The target is a DUF2513 domain-containing protein from Pseudomonas.

Target sequence: MDIEHNAKNLLFLIAQLSADHPKSSAQLHGKPDDVLAGLRQLHLLHLITGTITHGSIKDPLGYQWASAENILLTKRGEAFKPV

Starting nanobody (VHH), numbered sequentially along the chain: EVQLVESGGGLVKPGGSLRLSCAASGFTSSRPIMAWFRQAPGKEREFVSAILSGGYTLYADSVKGRFTISRDNAKNSLYLQMNSLRAEDTAVYYCAAFLVDPSNSAQDYWGQGTLVTVSS

All structures and outcomes here are predicted rather than measured, and real binding may differ.

Problem: What does L58F, in the nanobody's CDR2 loop, do to the starting design?

Solution: The predicted effect is negative, so the start remains the running best. L58 rests against the target's A7, L11 and F80, whereas the mutant cannot be placed reliably. A rigid aromatic ring may fit this helical patch poorly.

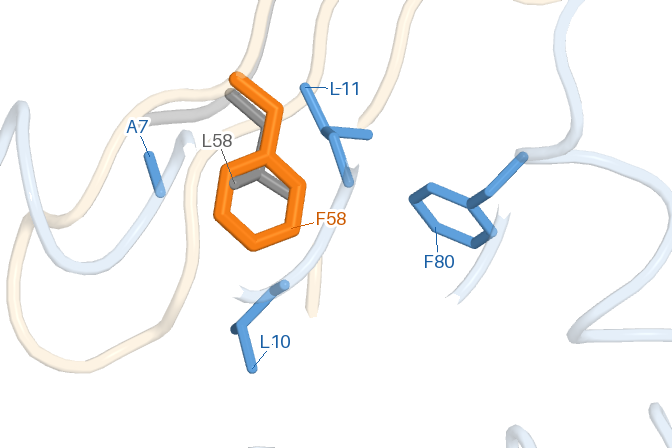
L58F, with the old side chain gray, the new one orange, and target residues A7, L10, L11 and F80 blue. Throughout, dashed lines are the polar contacts of just the one model drawn; the discussion ignores those that don't recur across predictions.

Problem: What happens when R31N in CDR1 is combined with G54T and Y56I in CDR2?

Solution: This is a large predicted gain, and the mutant becomes the running best. Y56 lies against the target's I3, while I56 meets A7 instead. Positions 31 and 54 make no lasting contact before or after. Isoleucine may suit that helix better, but no single mutation can take the credit.

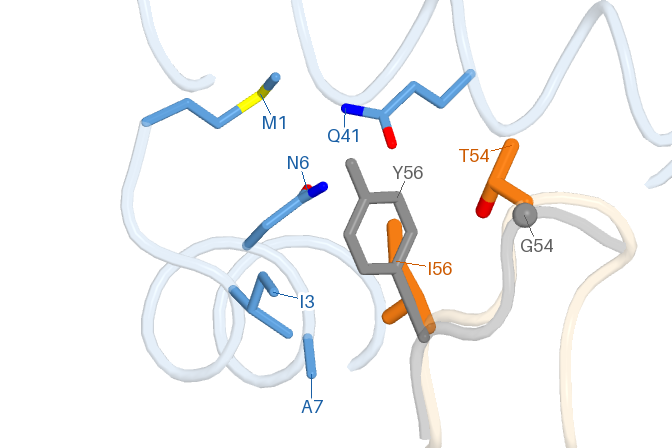
Y56I and G54T, with target residues including I3, N6 and A7.

Problem: How does the polar mutation L58N fare on this running best?

Solution: It is predicted to diminish binding sharply. N58 keeps the target's L11 and hydrogen-bonds to its N9, but gives up A7 and F80. The binder's I56 also loses A7, while its F47 and V100 pick up target L11 and H46, respectively. These additions apparently cannot replace leucine's nonpolar packing.

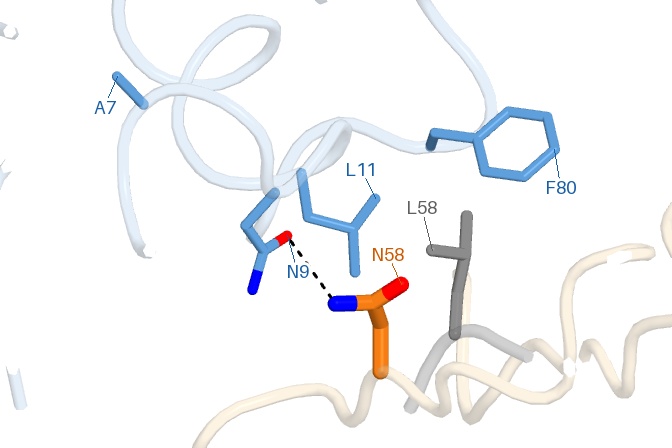
L58N beside target residues A7, N9, L11 and F80.

Problem: What is the effect of D108E in CDR3?

Solution: The mutant is far inferior by the score. D108 forms a salt bridge with the target's R76, and with glutamate no dependable complex emerges. The charge is unchanged but the side chain is one carbon longer, suggesting that the acid's exact placement matters.

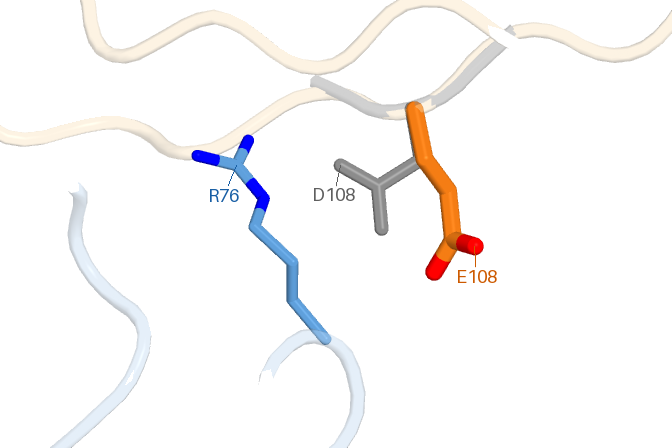
D108E overlaid on the earlier design's pose, with target R76.

Problem: And D108P at the same position?

Solution: A large predicted loss follows. Proline has no charge to pair with the target's R76, and the binding mode becomes uncertain. Its ring also restricts the backbone, which may add to the cost. D108 stays.

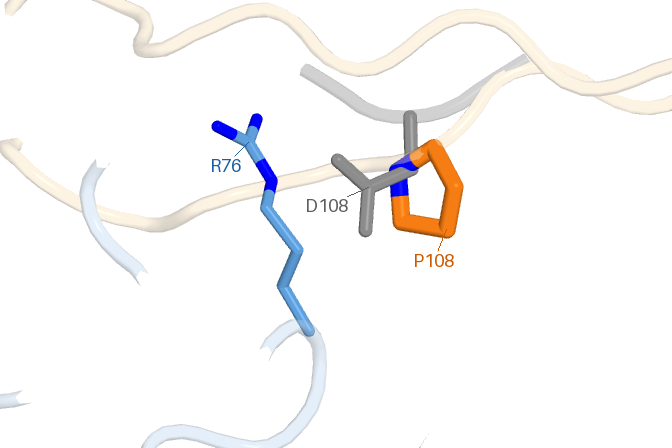
D108P superimposed on the earlier design's pose, with target R76.

Problem: What does L58M do in CDR2?

Solution: It is predicted to be damaging. Methionine still reaches the target's A7 and L11, but not F80. Being nonpolar seems insufficient here, and leucine's compact, branched shape may fit better than a flexible chain.

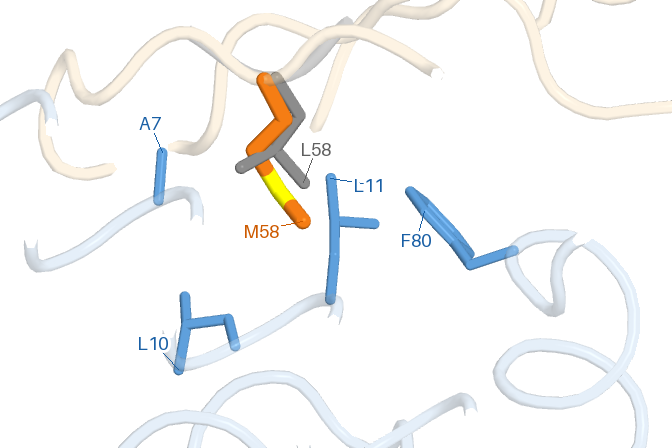
L58M with target residues A7, L10, L11 and F80.

Problem: How does the design respond to a positive charge there, through L58R?

Solution: The predicted effect is strongly negative. Leucine's contacts with target A7, L11 and F80 give way to a complex with no clear arrangement. Burying a long, charged side chain among these nonpolar residues is probably costly.

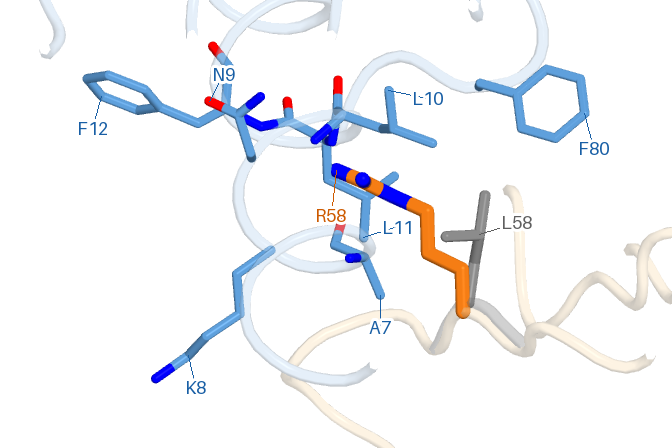
L58R laid onto the earlier design's pose, with target residues A7 through F12 and F80.

Problem: What comes of D101G in CDR3?

Solution: The result is a predicted loss. D101 only grazes the target's H46, and glycine makes no consistent contact. The binder's V100 gains packing against H46 and its N104 gains a backbone hydrogen bond there, so the contacts do not explain the decline.

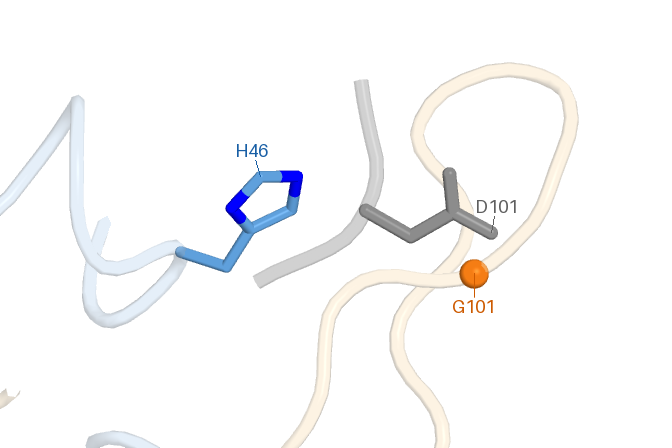
D101G near target H46.

Problem: How does F98L, also in CDR3, compare with the running best?

Solution: It is predicted to boost binding and is carried forward. Leucine sits against the target's R76 and F80 just as phenylalanine does, and the binder's Q107 adds a backbone hydrogen bond to R76. The smaller side chain may let the loop settle more comfortably around that arginine.

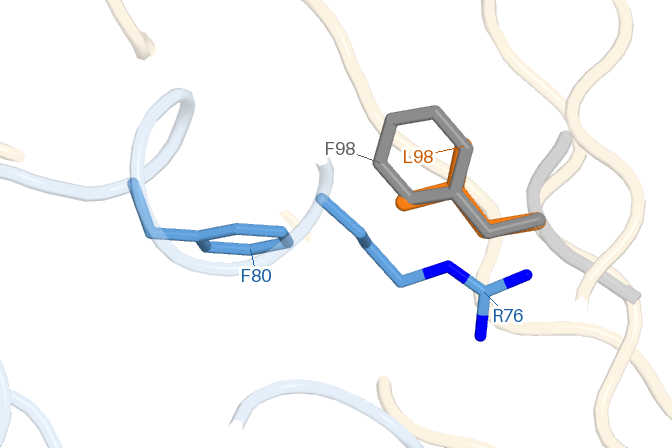
F98L beside target R76 and F80.

Problem: With L98 in place, what does P32Y do in CDR1?

Solution: The mutant is superior by the score and becomes the running best. P32 has no stable contact, and Y32 merely brushes the target's L45. Its neighbors change more: N31 now hydrogen-bonds to the backbone of target L44, and I33 extends its packing to target L47 and F80. Meanwhile, the binder's L58 loses F80 and its Q107 loses the bond to R76. Replacing proline may free CDR1 to sit better against the target.

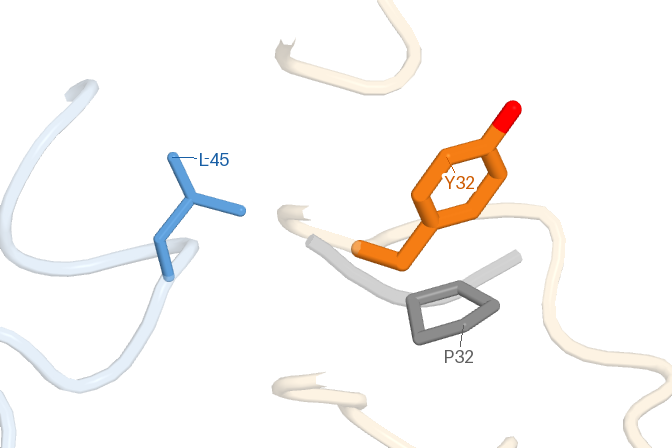
P32Y near target L45.

Problem: What if I33L, I56S and N104G change all three CDRs at once?

Solution: Together they bring a large predicted loss, with no trustworthy placement on the target. In the running best, I33 touches target L45, L47 and F80, I56 touches N6 and A7, and N104 hydrogen-bonds to H46. Reshaping the first, shrinking the second or removing the third's side chain could each contribute.

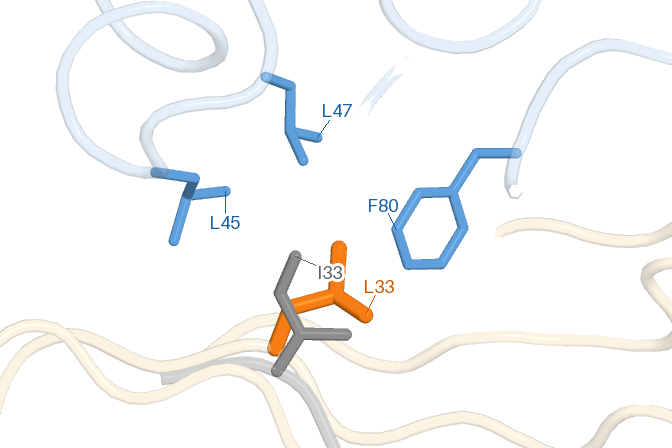
I33L with target residues L45, L47 and F80.

Problem: What does I56N do on its own?

Solution: It is predicted to diminish binding. Asparagine keeps the contact with target A7 but loses N6. Although similar in size to isoleucine, its polar amide probably lies less well against this helix, and I56 is retained.

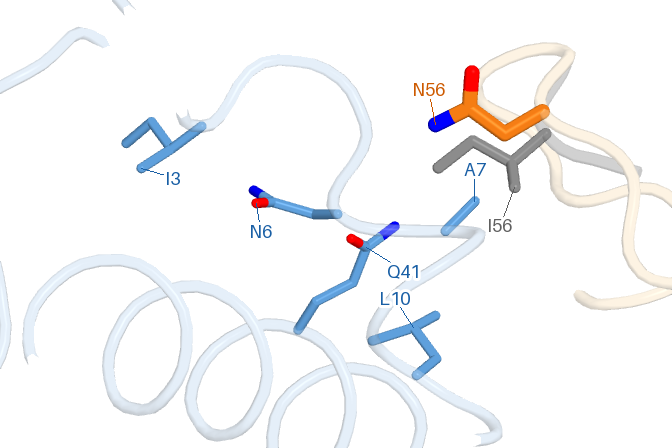
I56N with target residues including N6 and A7.

Problem: How do L52F, Y59R and L98D fare together?

Solution: The combination is predicted to be highly damaging and yields no reliable complex. Beforehand, L52 meets target L45, Y59 skims L11, and L98 lies against R76 and F80. Extra bulk at 52 or a charge beside F80 could be responsible, but the three effects cannot be separated.

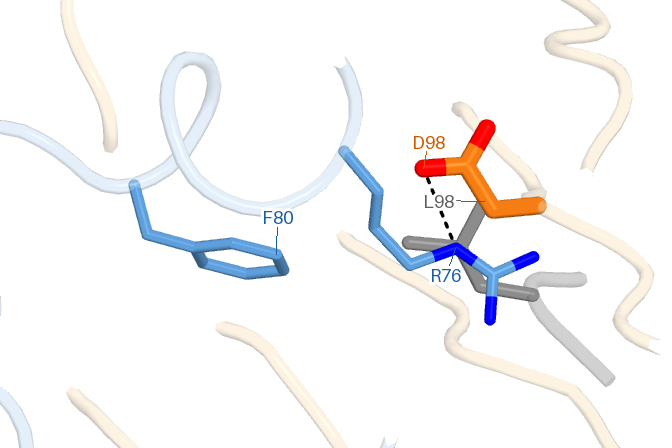
L98D with target R76 and F80.

Problem: What follows from Y59F, which removes a hydroxyl from CDR2?

Solution: It is predicted to be tolerated, with essentially no change, and the running best keeps Y59. Either ring makes only glancing contact with target L11, so the hydroxyl appears to contribute little.

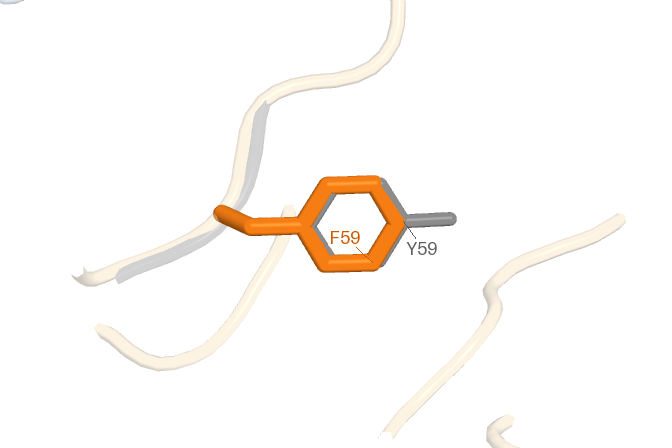
Y59F, with no target residue close enough to be drawn.

Problem: What about L98T in CDR3?

Solution: The predicted effect is strongly negative. Leucine covers the target's R76 and F80, while the threonine mutant has no convincing docked position. Threonine is shorter and more polar than leucine or phenylalanine, and probably cannot supply the same packing.

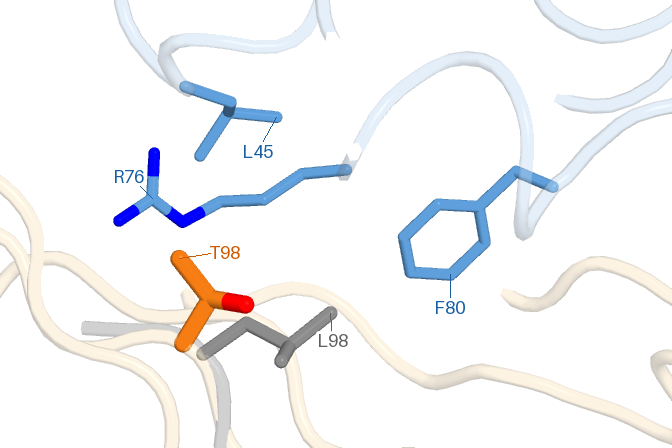
L98T with target residues L45, R76 and F80.

Problem: How does L58F behave now that the surrounding loops have changed?

Solution: It is far inferior to the running best by the score. This time F58 keeps leucine's contacts with target A7 and L11 and adds L10. Those contacts alone do not explain the drop, though the ring may be an awkward fit in both backgrounds.

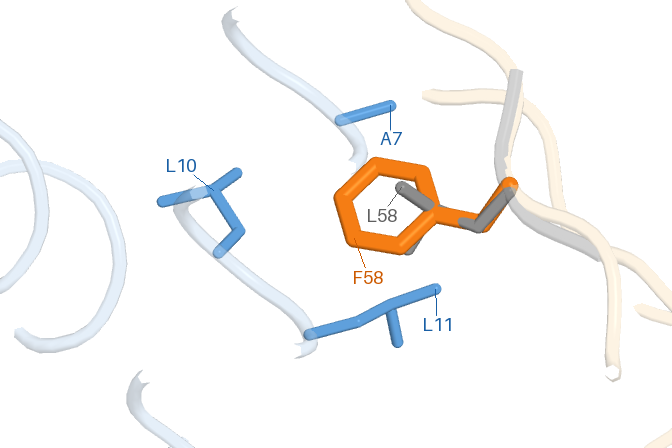
L58F beside target residues A7, L10 and L11.

Problem: What does N31V do in CDR1?

Solution: It produces a large predicted loss. N31 hydrogen-bonds to the backbone of target L44, while valine only lightly touches L45. Valine's side chain cannot form that bond, which likely helps hold the loop in place.

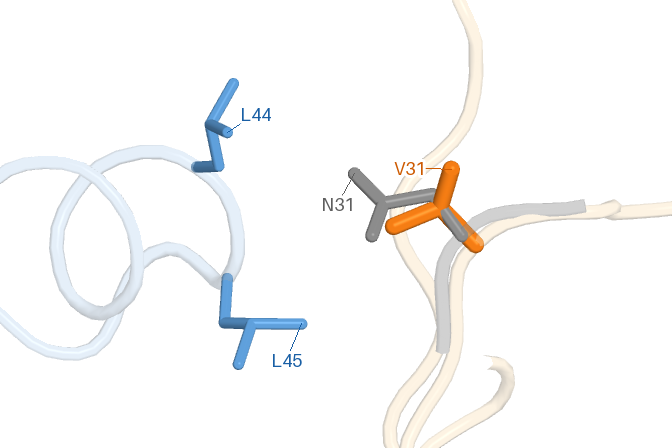
N31V near target L44 and L45.

The best design overall carries R31N, P32Y, G54T, Y56I and F98L. It is far superior to the start by the score, and its interface is confidently predicted.

Final sequence: EVQLVESGGGLVKPGGSLRLSCAASGFTSSNYIMAWFRQAPGKEREFVSAILSTGITLYADSVKGRFTISRDNAKNSLYLQMNSLRAEDTAVYYCAALLVDPSNSAQDYWGQGTLVTVSS

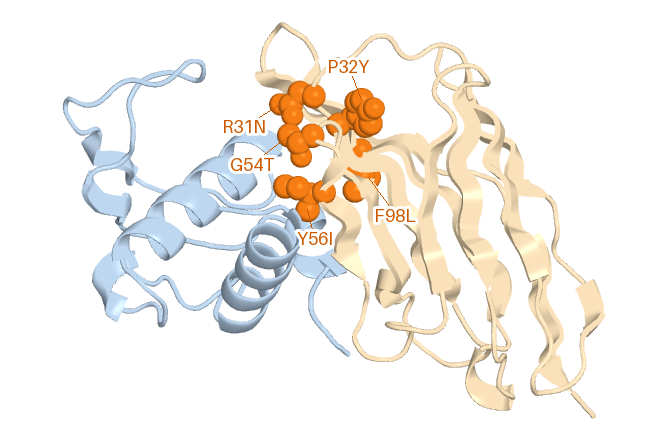
The final complex, with the target pale blue, the binder pale orange, and side chains that differ from the start as orange spheres.

For this target, the predictions favor branched, nonpolar side chains on its hydrophobic surface: binder I33 against target L45, L47 and F80, I56 against N6 and A7, L58 against A7 and L11, and L98 against R76 and F80. The binder's L52, V100 and A106 add packing around target L45 and H46, while its framework residues F37, F47 and E46 cover target A79, F80 and V83.

They also favor precisely placed polar groups, namely a short acid at binder position 108 for target R76, and asparagine at 31 for the backbone of target L44. Hydrogen bonds from the binder's L99 backbone to R76 and from its N104 to H46 complete the modelled interface. The changes to avoid are aromatic, flexible, polar or charged replacements for L58, small polar residues at 56 or 98, valine at 31, glycine at 101, and lengthening or removing the acid at 108.